Q: The target is an acyl carrier protein from Paenibacillus, with this sequence: MEYITQTKICEKLKRILKDENIVGQEHLADVSVFANLMEQYGMDSMGLIRFIVAIEEYFQIEFQDEQLLPEWFATIHDISELVMNCLELQQKR

The starting nanobody, numbered sequentially like the target, is: QVQLVESGGGLVQVGGSLRLSCVVSGSVRTMLLTGWYRQAPGKRREMVADIVLLIMTNYAGSVKGRFTISRDNAKKTSYLQMNNVKPEDTGVYYCRLYSRREYWGQGTQVTVSS

The two are predicted to dock like this:
Amino acid sequence: MEYITQTKICEKLKRILKDENIVGQEHLADVSVFANLMEQYGMDSMGLIRFIVAIEEYFQIEFQDEQLLPEWFATIHDISELVMNCLELQQKR
Amino acid sequence: QVQLVESGGGLVQVGGSLRLSCVVSGSVRTMLLTGWYRQAPGKRREMVADIVLLIMTNYAGSVKGRFTISRDNAKKTSYLQMNNVKPEDTGVYYCRLYSRREYWGQGTQVTVSS
């Protein structure tokens, strides 16, 4: 369950990067989920903010202040773990 | 309703210091960007400093080494420490918040006198 969900989250994160023009389009075909987005794909600080907003909007989640460290948003894999945790917490009442 | 309330503005001598504060009141989502902008008479509003996420700070070249931005997330407060002020620092200073949408304060006047 969680593995399948994380894989789909990563696929959606790649789609968001493309649809919101956050990184160069030529990089998106082979984006590694472990590659550093700012260092390897040129995402700047405002790109990161736009990405976070789009993620929160698509998944209907809200990242907490403690999660807003730039290194925790470094890769698609890192971000997918944050998203998955937020979704799991929403499912618990 | 979200409101940004600036304080700490006023008259300061050239070479002096001033600390601006901006308190966010109301129910606001996670603060993704907090910042300070300024506008001198007849000029466009310009960025002075901001913090993106928790720790990514940016400064205008004209204030680097003289101004320091900081924030206290528990108090929902942003600060601008202005040191070694110059006449060109005169203007209205506006607090900016980005939290799913953009919010601005009403501004506080800073006047640098010789």

A: Every structure and outcome here is a computed prediction, with no experiment to confirm it.

Q: Binder Ile55, in CDR2, rests against the target's Pro70. What does Ile55Thr do?

A: Predicted binding is stronger, and this mutant becomes the template. Thr55 only grazes the target's Leu69 and Pro70, so a small polar side chain may suit this spot better than a greasy one.

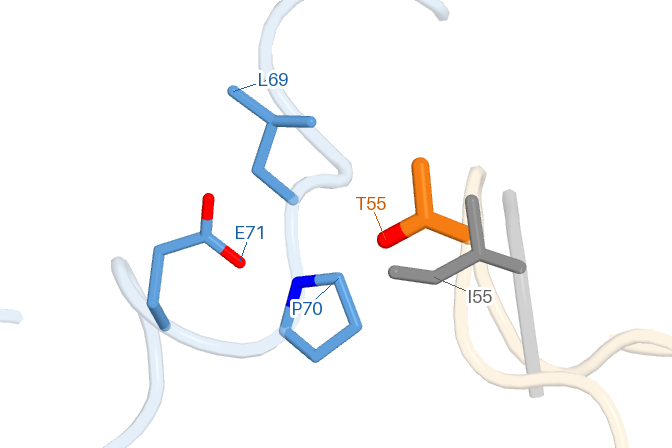
Ile55Thr beside target Leu69, Pro70 and Glu71, with the old side chain gray, the new one orange and the target's residues blue. Dashes in these pictures mark polar contacts in a single prediction; the text goes by what most predictions agree on, which may be fewer bonds.

Q: In CDR1, Thr30 hydrogen-bonds to the target's Glu62 and Phe63 backbone, and leans on Leu68. What about Thr30Asn?

A: The calculation favors it, so the edit is kept. Asn30 retains the Phe63 and Leu68 contacts but bonds to Glu56 instead of Glu62. Its longer amide probably bridges these sites more comfortably.

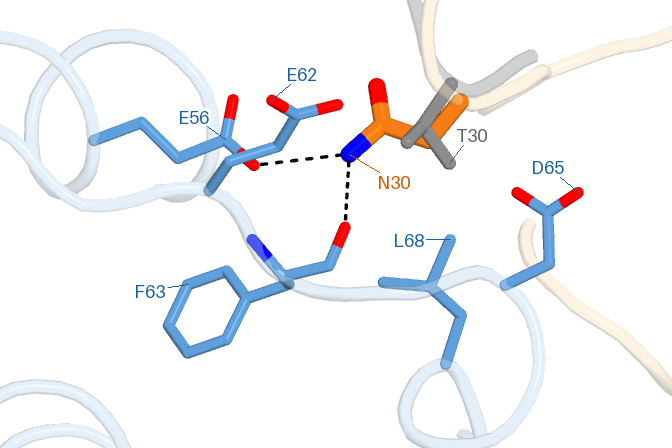
Thr30Asn with target Glu56, Glu62, Phe63 and Leu68.

Q: Next door, Arg29 lies against the target's Glu62 and forms a salt bridge with it. How does Arg29His fare?

A: It is predicted to boost binding and joins the template. His29 hydrogen-bonds to both Glu56 and Glu62, and the backbone of binder Met31 gains a bond to the target's Asp65. A compact ring reaching two carboxylates may be worth more than one salt bridge.

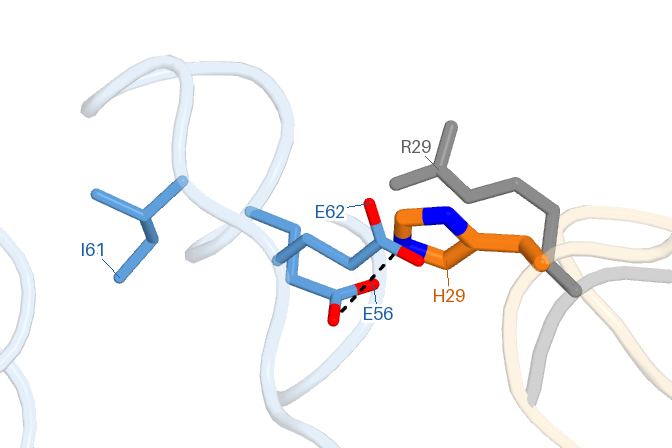
Arg29His with target Glu56, Ile61 and Glu62.

Q: Arg96, in CDR3, just brushes the target's Met46. What happens with Arg96Leu?

A: This mutant is a poorer predicted binder and is dropped. Leu96 has no lasting contact, and binder His29 loses its bond to Glu56. The effect may be indirect, perhaps through loop shape or lost positive charge near an acidic target.

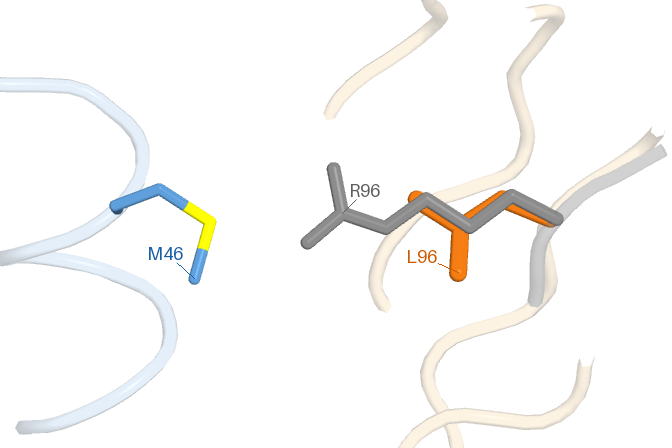
Arg96Leu with target Met46.

Q: Leu54, in CDR2, touches the target's Glu66, Leu68 and Leu69, with a backbone-to-backbone hydrogen bond to Leu68. And Leu54Ile?

A: Predicted binding is about the same, so Leu54 stays. Isoleucine preserves the backbone bond and touches both leucines, which seems to be what counts here.

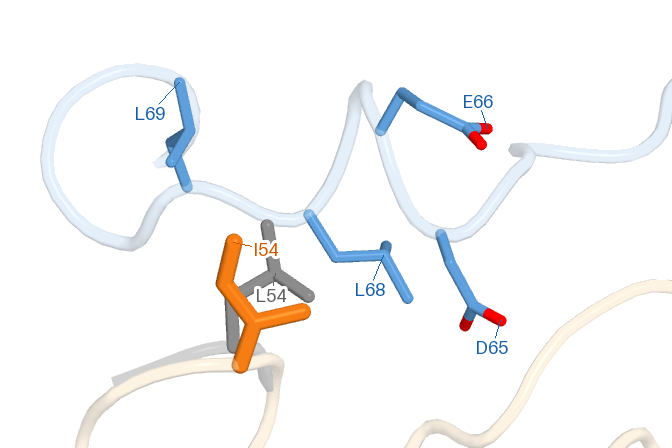
Leu54Ile with target Glu66, Leu68 and Leu69.

Q: Leu32, in CDR1, nestles among the target's Ile49, Ile52 and Leu68. What comes of Leu32Asn?

A: The calculation disfavors it, and Leu32 remains. Asn32 reaches only Ile49, while binder His29 and Met31 lose their bonds to Glu56 and Asp65. A polar amide is probably a poor match for this hydrophobic patch, and may unsettle the loop.

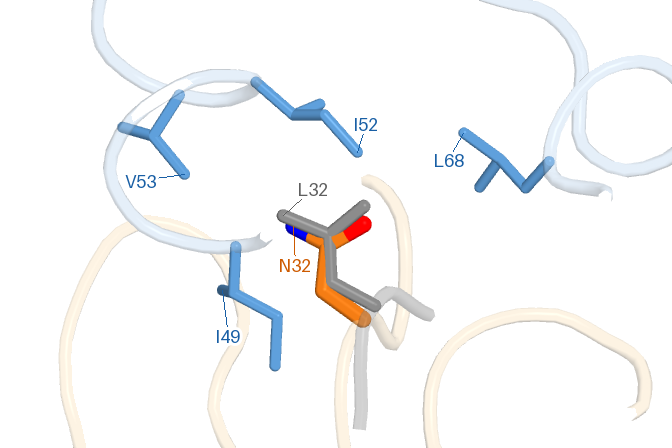
Leu32Asn with target Ile49, Ile52 and Leu68.

Q: Thr55 sits at the fringe of the target's Leu69 and Pro70. What does Thr55Pro do?

A: Predicted binding is weaker, so threonine stays. Pro55 lies against Pro70, but binder Leu54 loses its backbone bond to Leu68, possibly because proline constrains the loop. As with isoleucine, more contact with Pro70 brings no advantage.

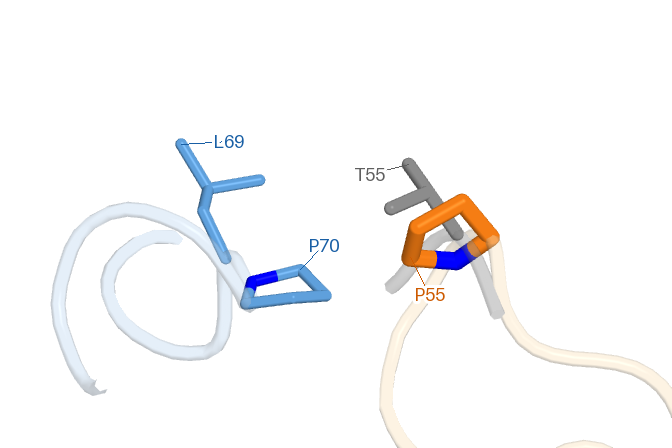
Thr55Pro with target Leu69 and Pro70.

Q: Tyr98, in CDR3, covers the target's Met46 and Ile49. How about Tyr98Ile?

A: By the model, this mutant is more likely to bind, and it becomes the template. Ile98 touches only Ile49, but binder Arg100 gains a salt bridge to the target's Glu56 and contact with Glu57. Removing the bulky ring may let CDR3 settle closer to those acids.

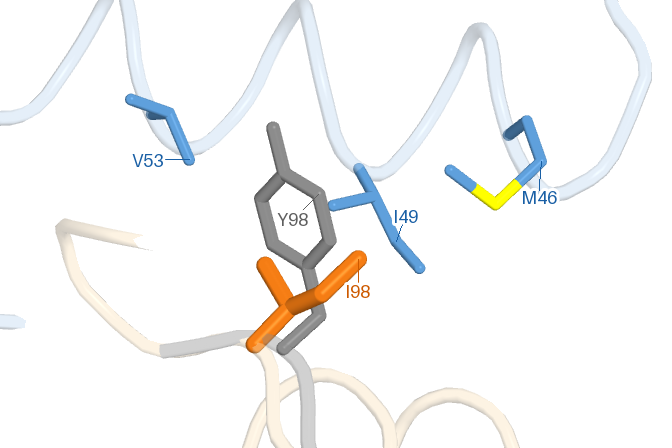
Tyr98Ile with target Met46, Ile49 and Val53.

Q: Leu33, in CDR1, also meets the target's Ile49. What is the effect of Leu33Val?

A: The prediction hardly moves, and the template is unchanged. Valine still reaches Ile49, so a shorter hydrophobic side chain appears sufficient.

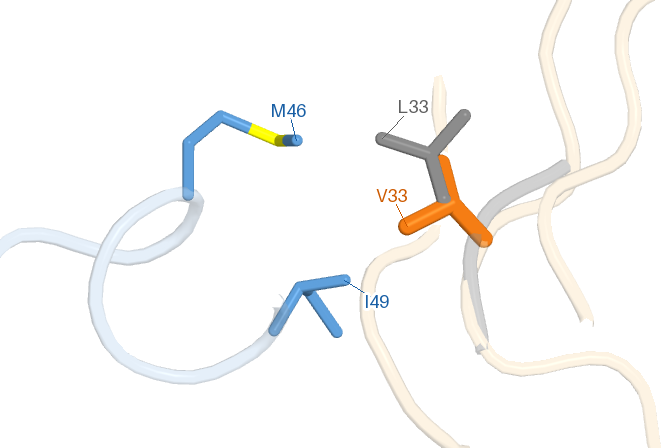
Leu33Val with target Met46 and Ile49.

Q: His29 now lies against the target's Glu56 and Glu62, hydrogen-bonding to Glu56. What about His29Lys?

A: It is predicted to diminish binding and is discarded. Lys29 forms a salt bridge with Glu62 but leaves Glu56, and binder Asn30 slips off Leu68. This echoes arginine, suggesting that engaging both glutamates matters more than a full positive charge.

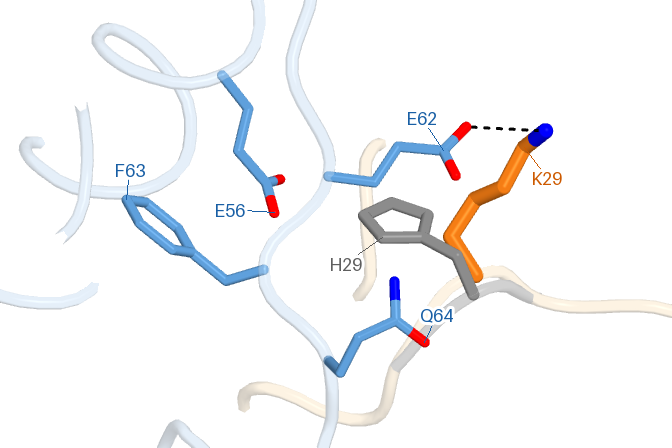
His29Lys with target Glu56 and Glu62.

Q: Asn30 bonds to the target's Glu56 and Phe63 backbone while touching Leu68. How does Asn30Ser compare?

A: It makes a poorer predicted binder, so Asn30 stays. Serine keeps both hydrogen bonds but seems too small to reach Leu68. Binder His29 also shifts its bond from Glu56 to Glu62.

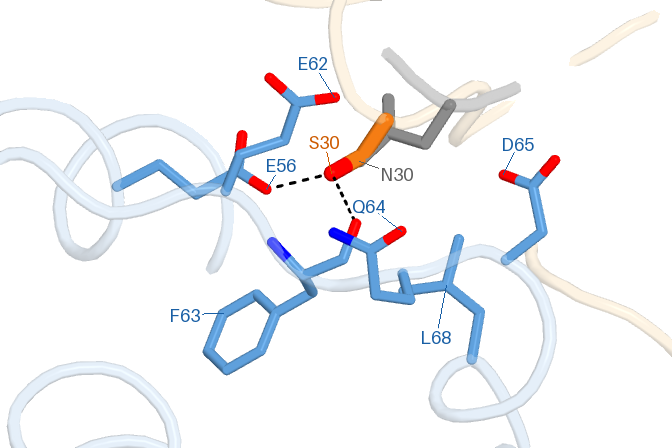
Asn30Ser with target Glu56, Phe63 and Leu68.

Q: Arg101, in CDR3, makes no persistent contact with the target. What does Arg101Gly do?

A: The calculation is essentially indifferent, and the edit is not adopted. Glycine makes no lasting contact either, as fits a position outside the interface.

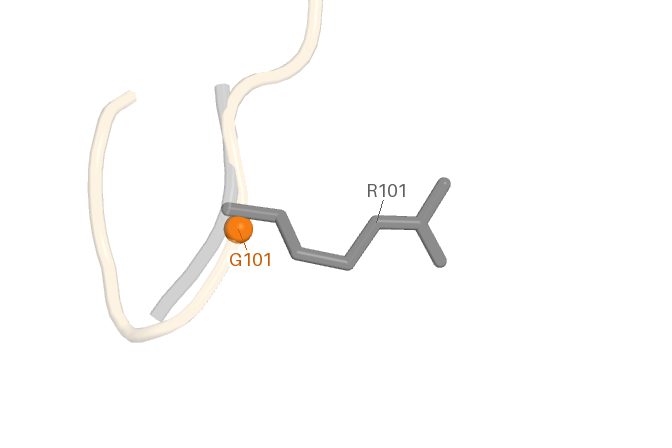
Arg101Gly, with no target residue near enough to draw.

Q: Met31, in CDR1, hydrogen-bonds through its backbone to the target's Asp65. And Met31Ile?

A: Predicted binding weakens, and methionine is retained. Ile31 merely skims Asp65 and Leu68 without that bond, and binder His29 loses Glu56. Branching close to the backbone may shift the loop, which would explain how a side-chain edit breaks a backbone bond.

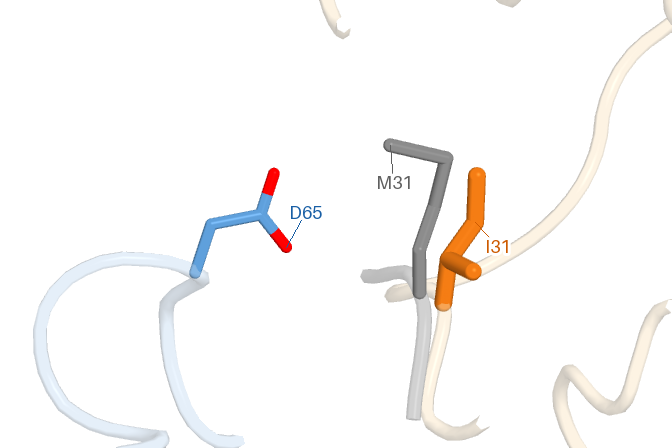
Met31Ile with target Asp65.

Q: Ser99, in CDR3, has only a glancing contact with the target's Val53. What happens with Ser99Gly?

A: This mutant is far less likely to bind, by the model, and is set aside. Gly99 still grazes Val53, so its own contacts do not explain the drop. Binder Ile98 loses Ile49 and Arg100 loses contact with Glu57, hinting that glycine loosens the loop that positions them.

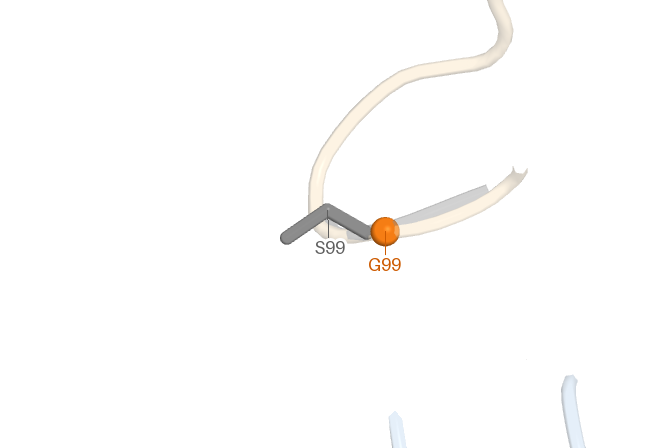
Ser99Gly, with no target residue near enough to draw.

Q: Back to Asn30, with its bonds to the target's Glu56 and Phe63 and its contact with Leu68. What about Asn30Val?

A: It is disfavored by the calculation, and asparagine stays. Val30 touches Gln64, Asp65 and Leu68, but its side chain cannot hydrogen-bond, and both bonds vanish. Binder Met31 also loses its bond to Asp65. Of the residues tried here, only asparagine combines the two bonds with Leu68 contact, which may explain its lead.

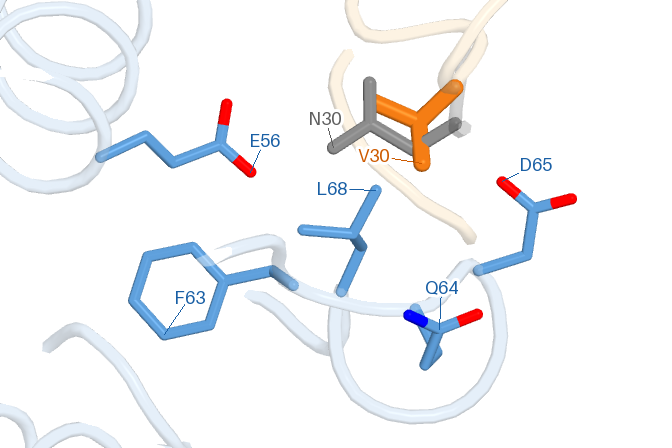
Asn30Val with target Glu56, Phe63, Gln64, Asp65 and Leu68.

Q: Leu54 now touches the target's Asp65, Leu68 and Leu69, and keeps its backbone bond to Leu68. How does Leu54Phe fare?

A: The edit is predicted to diminish binding and is not kept. Phe54 contacts only Asp65, giving up both leucines and the backbone bond. The ring is probably too bulky for a site that accepts leucine or isoleucine.

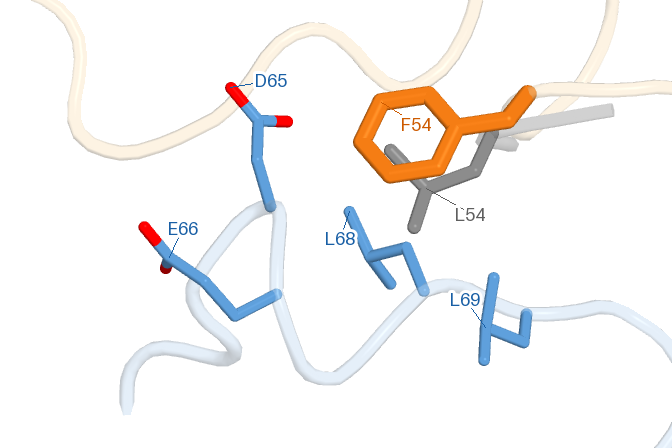
Leu54Phe with target Asp65, Leu68 and Leu69.

Q: Leu33 rests on the target's Ile49. What does Leu33Phe do?

A: Predicted binding is much as before, so Leu33 remains. Phenylalanine keeps Ile49 and adds Met46 without evident benefit. Taken with valine, this suggests a position tolerant of different hydrophobic sizes.

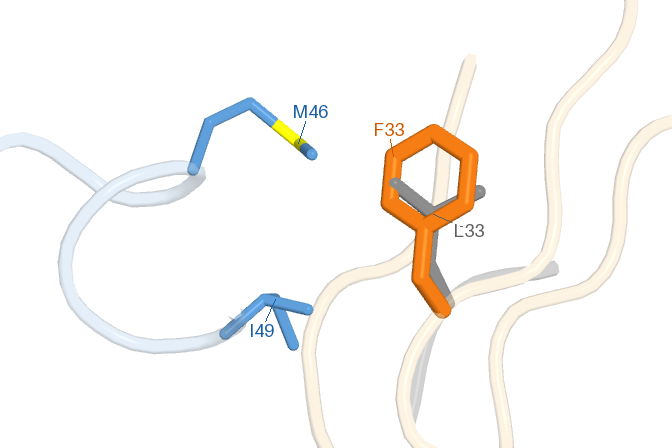
Leu33Phe with target Met46 and Ile49.

Q: Leu53, in CDR2, sits among the target's Leu48, Ile52, Leu68 and Pro70. What comes of Leu53Lys?

A: Predicted binding is much weaker, and the template stands. Lys53 retains only Leu68, binder Leu54 loses its backbone bond, and binder Met56 leaves the target's Met38. Placing a charge in this hydrophobic hollow is probably costly enough to displace the loop.

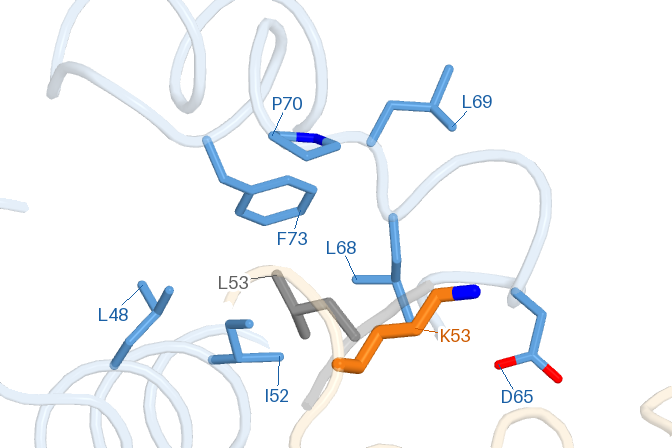
Leu53Lys with target Leu48, Ile52, Leu68 and Pro70.

Q: Which design comes out best overall?

A: The template carrying Arg29His/Thr30Asn/Ile55Thr/Tyr98Ile. It is a far better predicted binder than the starting nanobody, and its interface is modelled with confidence. Its sequence is: QVQLVESGGGLVQVGGSLRLSCVVSGSVHNMLLTGWYRQAPGKRREMVADIVLLTMTNYAGSVKGRFTISRDNAKKTSYLQMNNVKPEDTGVYYCRLISRREYWGQGTQVTVSS

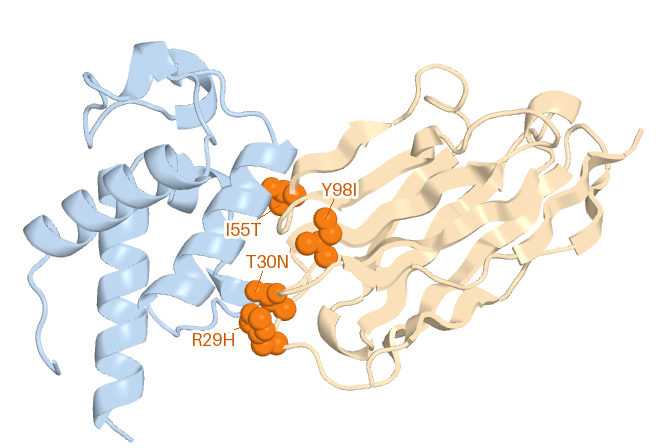
The final complex, with the target pale blue, the binder pale orange and the side chains that differ from the start as orange spheres.

Q: What does this target want from a binder?

A: The predictions favor aliphatic side chains on the hydrophobic patch formed by the target's Leu48, Ile49, Ile52, Leu68 and Pro70. Binder Leu32 and Leu53 fill its center, with Val52 and Met56 alongside. Position 54 takes leucine or isoleucine, preserving the backbone bond to Leu68. Position 98 does better with isoleucine than tyrosine, while 33 accepts hydrophobic residues of several sizes.

Along the target's acidic edge, they favor well-placed polar groups: binder His29 against Glu56 and Glu62, Asn30 linking Glu56 to the Phe63 backbone, and the Met31 backbone bonded to Asp65. Binder Arg100 adds salt bridges to Glu56 and Glu57, though it was never varied. Threonine is preferred at peripheral position 55.

They disfavor a polar residue at 32, a charge at 53, an aromatic ring at 54, long basic side chains at 29, and serine or valine at 30. They also argue against edits that may disturb the loops despite little direct side-chain contact: isoleucine at 31, proline at 55, leucine at 96 and especially glycine at 99.